An arginine stands at the edge of a strip of leucines and valines on the helical surface of this target, a coiled coil domain-containing protein from Planctomycetota. A 70-residue minibinder is modelled with two helices lying against that surface.

The target sequence: MSTRKSELLAALIHDLKQERDELKLKVHLGKMELQQEWQALEDKLDTLNRRYDPLKDAVEETAEDVWDSLKLVGGEISEGFERIRKSL

The starting binder: NNPSKADIKQFEKNMKDSVDLYNLAYRALQRKAAAEGGTEAARAEVARKARAVGRALIRALEKELEELLQ

Backbone model:
């Protein structure tokens, strides 16, 4: 069960990285406020991505609470990218 | 072997990244609890889940420190 949740989070991170790459150039040409929101979202995604693997490797038991919490972080990043997409 | 200066800097970055991820998770948990009505039970769940995240991050850092010192 928790292994499946970690795999779903890994897939979400992968999709977020693709969305970041797709939006990057369009945001570069946008308003300063949009560029600032973009940078904050990119930093959050980088943080999540850099610590995902160490967490996956460190968990000894089912860690549903950990993966549920990180999925919430990923969801907020996804919502942020969607706001940016709608503002382009 | 003794850790290099670069290895120590990377571990320090790992610690900072871990604190940053903890704070992101804590804030996301708090926003979910607020959206669900901010009840005492919802706030207790935030505390429980935040502790779980913190413990996992500390465990990961301990393993990284052990590897650094070997």
């Amino acid at each position: 069960m928790s292994t499946r949740k970690s795999e779903l989070l890994a897939a979400l991170i992968h999709d977020l990285k693709q969305e970041r790459d797709e939006l990057k150039l369009k945001v570069h040409l946008g308003k300063m406020e949009l560029q600032q929101e973009w940078q904050a979202l990119e930093d959050k995604l980088d943080t999540l991505n850099r610590r995902y693997d160490p967490l996956k490797d460190a968990v000894e038991e089912t860690a549903e609470d950990v993966w549920d919490s990180l999925k919430l972080v990923g969801g907020e990043i996804s919502e942020g990218f969607e706001r940016i997409r709608k503002s382009l | 072997n003794n850790p290099s200066k670069a290895d120590i800097k990377q571990f320090e970055k790992n610690m900072k990244d871990s604190v940053d991820l903890y704070n992101l998770a804590y804030r996301a948990l708090q926003r979910k609890a607020a959206a669900e009505g901010g009840t005492e039970a919802a706030r207790a769940e935030v505390a429980r889940k935040a502790r779980a995240v913190g413990r996992a991050l500390i465990r990961a850092l301990e393993k990284e420190l052990e590897e650094l010192l070997q």

Nothing here is measured in a lab: every structure and every outcome is a computed prediction. Each round makes one or more swaps in the working design, meaning the best binder so far, and is compared with it.

## Round 1: Ala28Gly and Leu29Phe

In the binder's first helix, Ala28 rests on target Leu72 and Val73, and Leu29 on target Ser69. Is a variant with Ala28Gly and Leu29Phe worth synthesizing if the goal is tighter binding?

No, it is predicted to bind far worse, and both swaps are dropped. No reliable bound arrangement emerges. Glycine may loosen the helix, or the phenylalanine ring may crowd the interface, but the two effects cannot be separated.

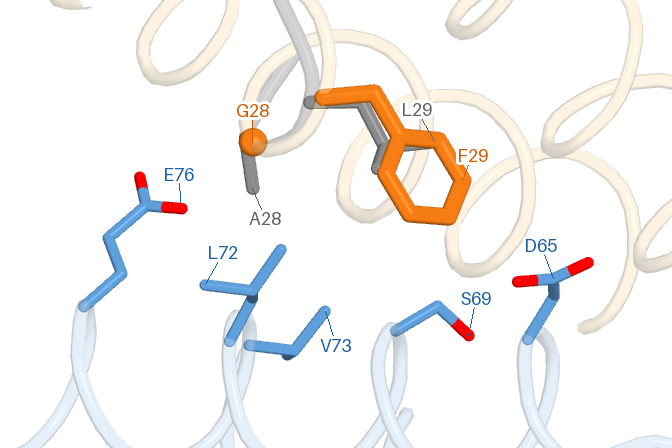
Ala28Gly and Leu29Phe, with old side chains in gray, new in orange, and target Asp65, Ser69, Leu72, Val73 and Glu76 in blue. Throughout, dashed lines are the polar contacts of just the one model drawn; some don't hold up in repeat predictions, and the text doesn't count them.

## Round 2: Leu21Glu and Ala28Gln

Binder Leu21, in the first helix, nestles among target Leu48, Arg51 and Leu70, while Ala28 meets target Leu72 and Val73. Do Leu21Glu and Ala28Gln push affinity up or down?

Far down, by prediction, so neither is kept. The binder can no longer be placed with confidence. Burying a charged glutamate among leucines is a plausible cause, though the glutamine may contribute.

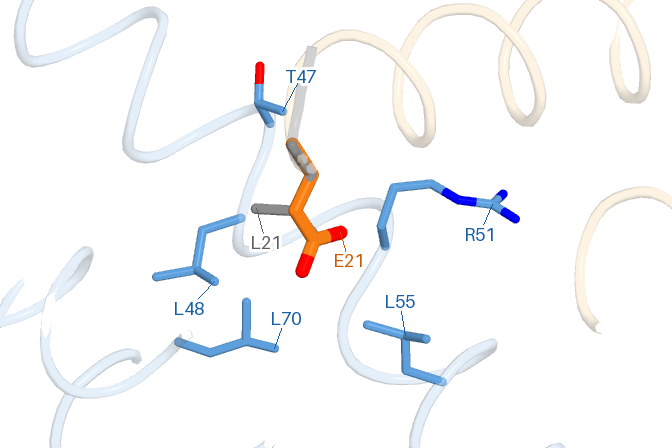
Leu21Glu, laid onto the earlier design's pose, with target Thr47, Leu48, Arg51, Leu55 and Leu70.

## Round 3: Lys13Gln

Lys13, early in the binder's first helix, lies against target Arg50, positive charge beside positive charge. Tighter or looser binding after Lys13Gln?

Tighter, the prediction says, and Gln13 joins the working design. The glutamine makes no lasting contact with the target, so the gain probably comes from removing a repulsion.

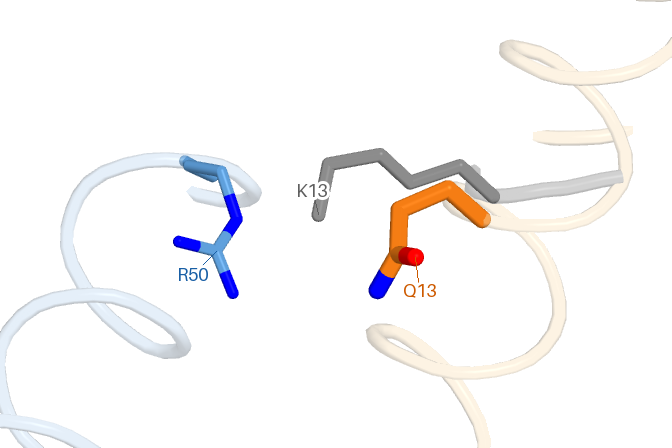
Lys13Gln beside target Arg50.

## Round 4: Ala28Pro and Leu61Met

Binder Ala28 sits on target Leu72 and Val73, and Leu61, in the second helix, only grazes target Arg51. Do Ala28Pro and Leu61Met reduce binding?

Yes, predicted binding falls sharply, and the pair is discarded. Pro28 meets target Leu72 and Glu76, and Met61 still just skims Arg51. The binder shifts, however: its Leu29 and Lys32 lose target Leu72, and its Ala56 loses target Val66. Proline lacks the backbone hydrogen that a helix uses for bonding, which makes it the likelier culprit, although it is not tested alone.

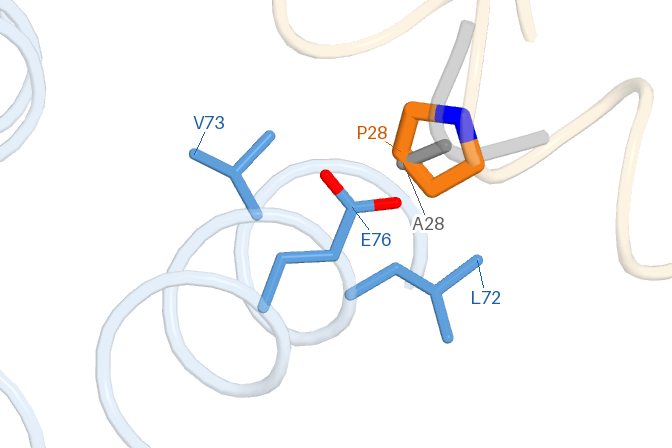
Ala28Pro with target Leu72, Val73 and Glu76.

## Round 5: Ser18Leu

Ser18, in the binder's first helix, forms a hydrogen bond with target Arg51. Does Ser18Leu make the binder stick better?

No, modelled binding is much worse, so serine stays. Leucine hardly reaches the arginine, the binder moves, and its Leu29 comes away from target Leu72. The small hydroxyl seems to suit Arg51 in a way that a bulkier side chain with no hydrogen-bonding group cannot.

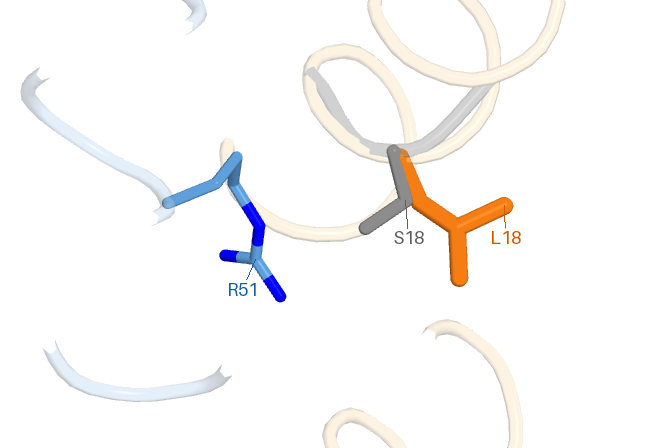
Ser18Leu beside target Arg51.

## Round 6: Ala25Glu

Binder Ala25, also in the first helix, makes only glancing contact with target Val73. What is the verdict on Ala25Glu?

Strongly unfavorable: binding is expected to be far weaker, and the swap is left behind. There is no trustworthy model of this complex to inspect. A reasonable inference is that alanine lies close to a nonpolar surface with little room for a larger, charged group.

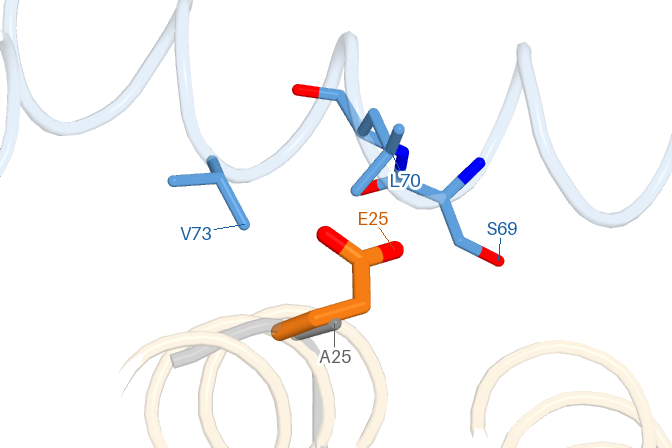
Ala25Glu, laid onto the earlier design's pose, with target Ser69, Leu70 and Val73.

## Round 7: Met15Gln and Ala60Val

Met15, in the binder's first helix, has no consistent target contact, while Ala60, in the second, touches target Pro54. For tighter binding, is the variant with Met15Gln and Ala60Val worth making?

Yes, likely so: predicted binding improves, and both swaps enter the working design. Gln15 stays clear of the target. Val60 reaches target Leu55 as well as Pro54, and binder Arg59 gains a hydrogen bond to the backbone of target Ala58. Fuller nonpolar packing could help, as could a polar residue at position 15, but this round credits neither swap alone.

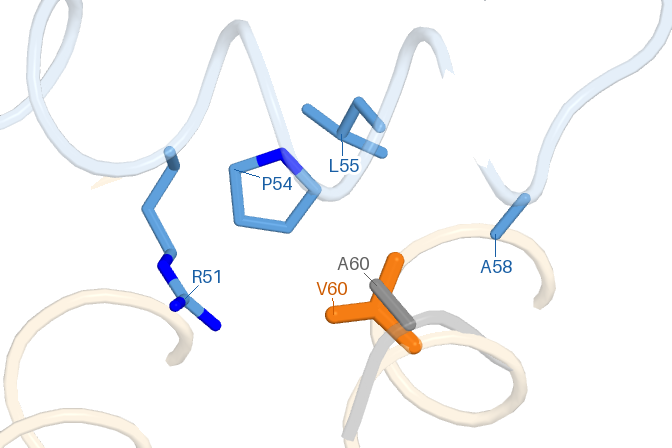
Ala60Val with target Arg51, Pro54, Leu55 and Ala58.

## Round 8: Asp17Arg and Leu61Ile

Binder Asp17, in the first helix, forms a salt bridge with target Arg50 and leans on Arg51, which binder Leu61 just brushes. Which way do Asp17Arg and Leu61Ile move affinity?

Neither way, it seems from the prediction, and the working design stands. Arg17 lies against both arginines, its charge close to that of Arg50, while Ile61 has no regular partner on the target. Binder Leu21 gains contact with target Thr47. Trading attraction for repulsion would usually cost something, and the contacts do not clearly explain why it is tolerated.

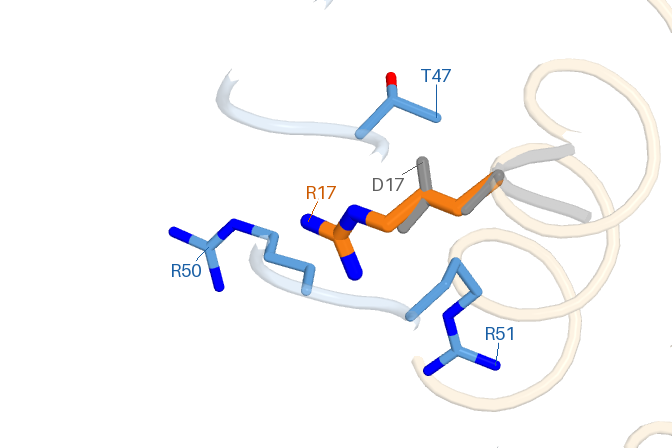
Asp17Arg with target Thr47, Arg50 and Arg51.

## Round 9: Lys16Arg

Lys16, in the binder's first helix, does not steadily engage the target. Is binding tighter or looser after Lys16Arg?

Neither, really, as computed, so lysine remains. Arginine finds no lasting partner either, as one might expect when the same charge is kept at a position outside the interface.

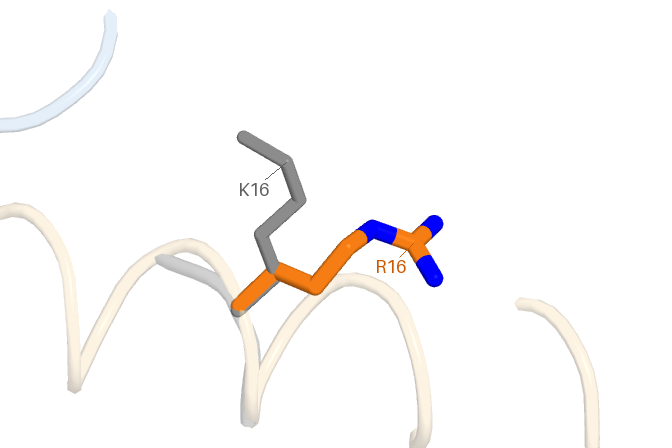
Lys16Arg, with no target residue near enough to draw.

## Round 10: Ala28Arg and Arg48Gly

Binder Ala28 now touches target Leu72, Val73 and Glu76, and Arg48, in the second helix, forms a salt bridge with target Asp65. Do Ala28Arg and Arg48Gly reduce binding?

No, predicted binding holds, though without a gain the pair is not adopted. Arg28 lies along Leu72 and Glu76, Gly48 gives up the bridge, and binder Arg31 gains one with target Glu79. Position 28 can evidently take a long side chain, perhaps because it borders an acidic patch. The swaps may each be harmless, or they may offset one another.

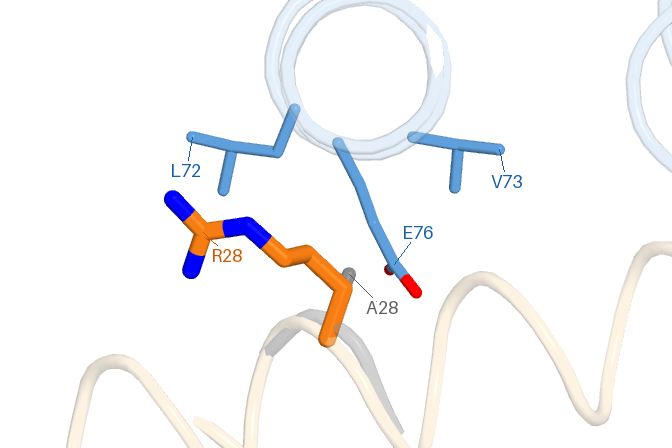
Ala28Arg with target Leu72, Val73 and Glu76.

## Round 11: Asp17Glu and Leu24Met

Binder Asp17 pairs with target Arg50 and touches Arg51, while Leu24, further along the first helix, covers target Lys44, Thr47 and Val73. Do Asp17Glu and Leu24Met help the binder stick?

No, modelled binding stays roughly where it was, and the working design is unchanged. Glu17 keeps the salt bridge and lies against both arginines, and Met24 has the same neighbors as leucine. Both swaps preserve the local chemistry, which probably explains the result.

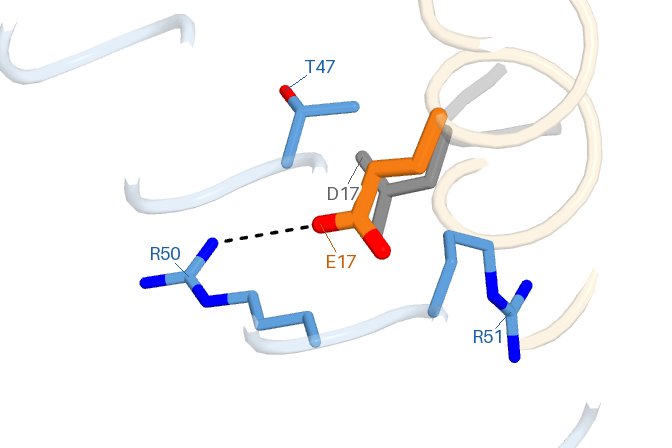
Asp17Glu with target Thr47, Arg50 and Arg51.

## Round 12: Val60Ala

Binder Val60 spans target Pro54 and Leu55. What is the verdict on Val60Ala, which restores the starting residue?

Indifferent: no real change is predicted, and valine is retained. Alanine keeps Pro54 and loses Leu55, while binder Glu64 picks up contact with Pro54. With Gln15 present, valine's extra reach appears dispensable, so the gain in round 7 cannot simply be assigned to it. Met15Gln may play a part that the contacts do not reveal.

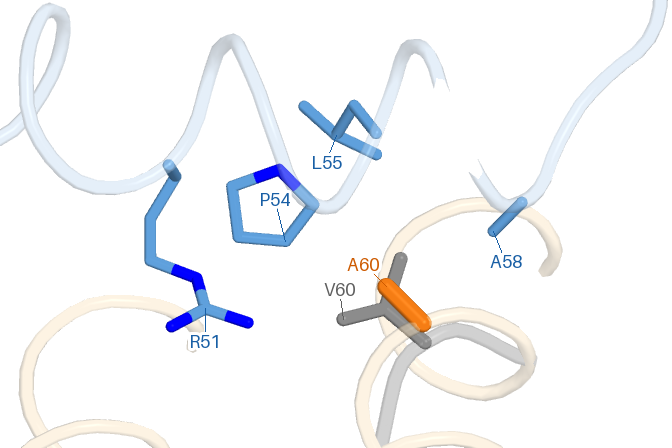
Val60Ala with target Arg51, Pro54, Leu55 and Ala58.

## Round 13: Lys63Arg

Lys63, late in the binder's second helix, rests against target Ala58. Would Lys63Arg be worth synthesizing for a tighter hold?

Probably not, since computed binding looks unchanged, and lysine stays. Arg63 keeps the Ala58 contact and hydrogen-bonds to the backbone of target Asp57, but binder Arg59 loses its bond to the Ala58 backbone. The gain and loss may cancel.

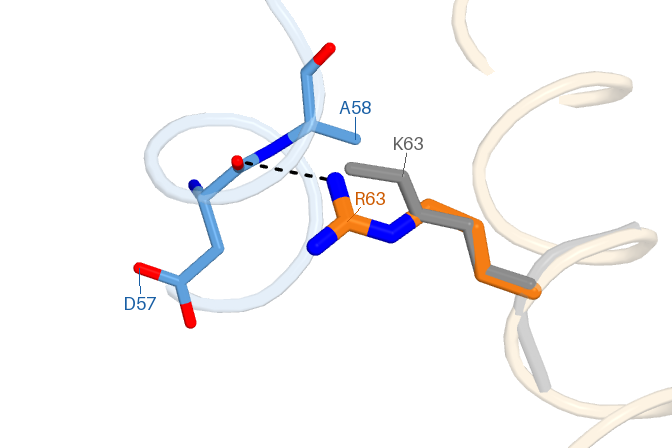
Lys63Arg with target Asp57 and Ala58.

## Round 14: Arg48Lys

Binder Arg48 pairs its charge with target Asp65. Does Arg48Lys send affinity up or down?

Predicted affinity goes in neither direction, so arginine is kept. Lysine forms the same salt bridge, suggesting that either positive side chain serves.

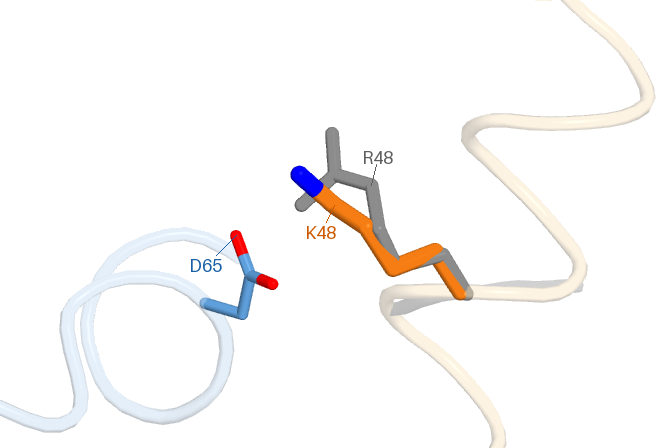
Arg48Lys beside target Asp65.

## Round 15: Arg31Gln

Arg31, toward the end of the binder's first helix, forms a salt bridge with target Glu76. Tighter or looser after Arg31Gln?

About the same, by prediction, and the swap is not carried forward. Glutamine scarcely meets Glu76, and binder Arg27 now sits near the like charge of target Lys44. The lost bridge may be worth little, as is common for charge pairs exposed to water.

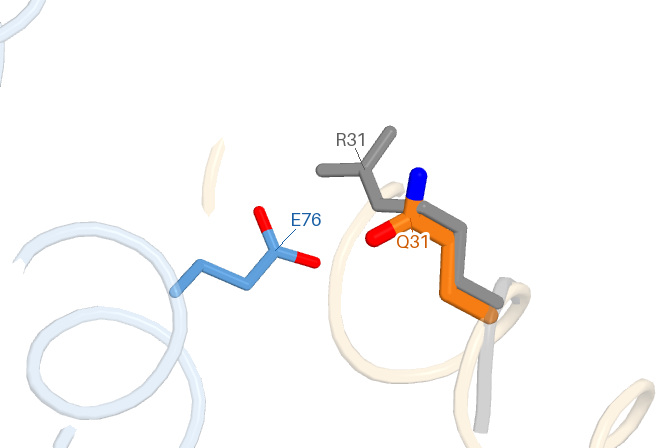
Arg31Gln beside target Glu76.

## Round 16: Lys32Tyr

Binder Lys32, in the first helix, lies across target Leu72. Does Lys32Tyr reduce binding?

No, binding is expected to hold at about the same level, and the working design keeps lysine. Tyrosine covers the same leucine, its ring presumably standing in for lysine's hydrocarbon stem.

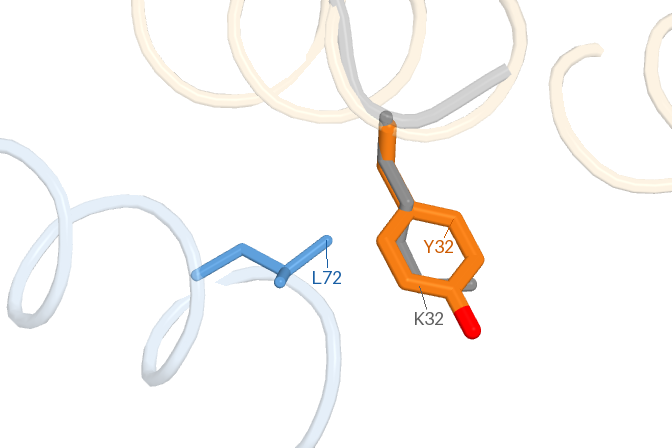
Lys32Tyr beside target Leu72.

## What does this target want from a binder?

The best design overall comes from round 7. It carries Lys13Gln, Met15Gln and Ala60Val, has a confidently modelled interface, and is predicted to bind far better than the start.

Its sequence: NNPSKADIKQFEQNQKDSVDLYNLAYRALQRKAAAEGGTEAARAEVARKARAVGRALIRVLEKELEELLQ

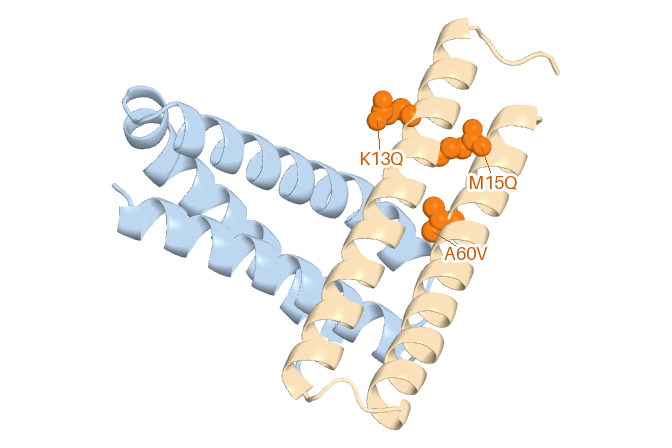
The whole final complex, with the target in pale blue, the binder in pale orange, and side chains that differ from the start as orange spheres.

The predictions favor a nonpolar center on the binder's first helix. Leu21 sits among target Leu48, Arg51 and Leu70, leucine or methionine at 24 reaches target Val73, and a small Ala25 lies alongside. Binder Ala28 and Leu29 extend this surface to target Leu72, where position 32 accepts lysine or tyrosine. On the second helix, Ala56, Leu57 and either valine or alanine at 60 meet target Val66, Leu55 and Pro54.

Around the target's arginines, the predictions favor polar partners. Binder Asn14, Ser18 and Glu64 bond to Arg51, though only the serine is tested, and neutral glutamine at 13 does better than lysine near Arg50. The salt bridges from binder positions 17, 31 and 48 look more negotiable, with only the one at 31 removed in isolation.

The predictions argue against leucine at binder position 18 and glutamate at 25. On the weaker evidence of paired swaps, they also disfavor glutamate at 21, proline or glycine at 28, and phenylalanine at 29. Size alone seems not to be the difficulty at 28, since a variant with arginine there keeps its predicted binding.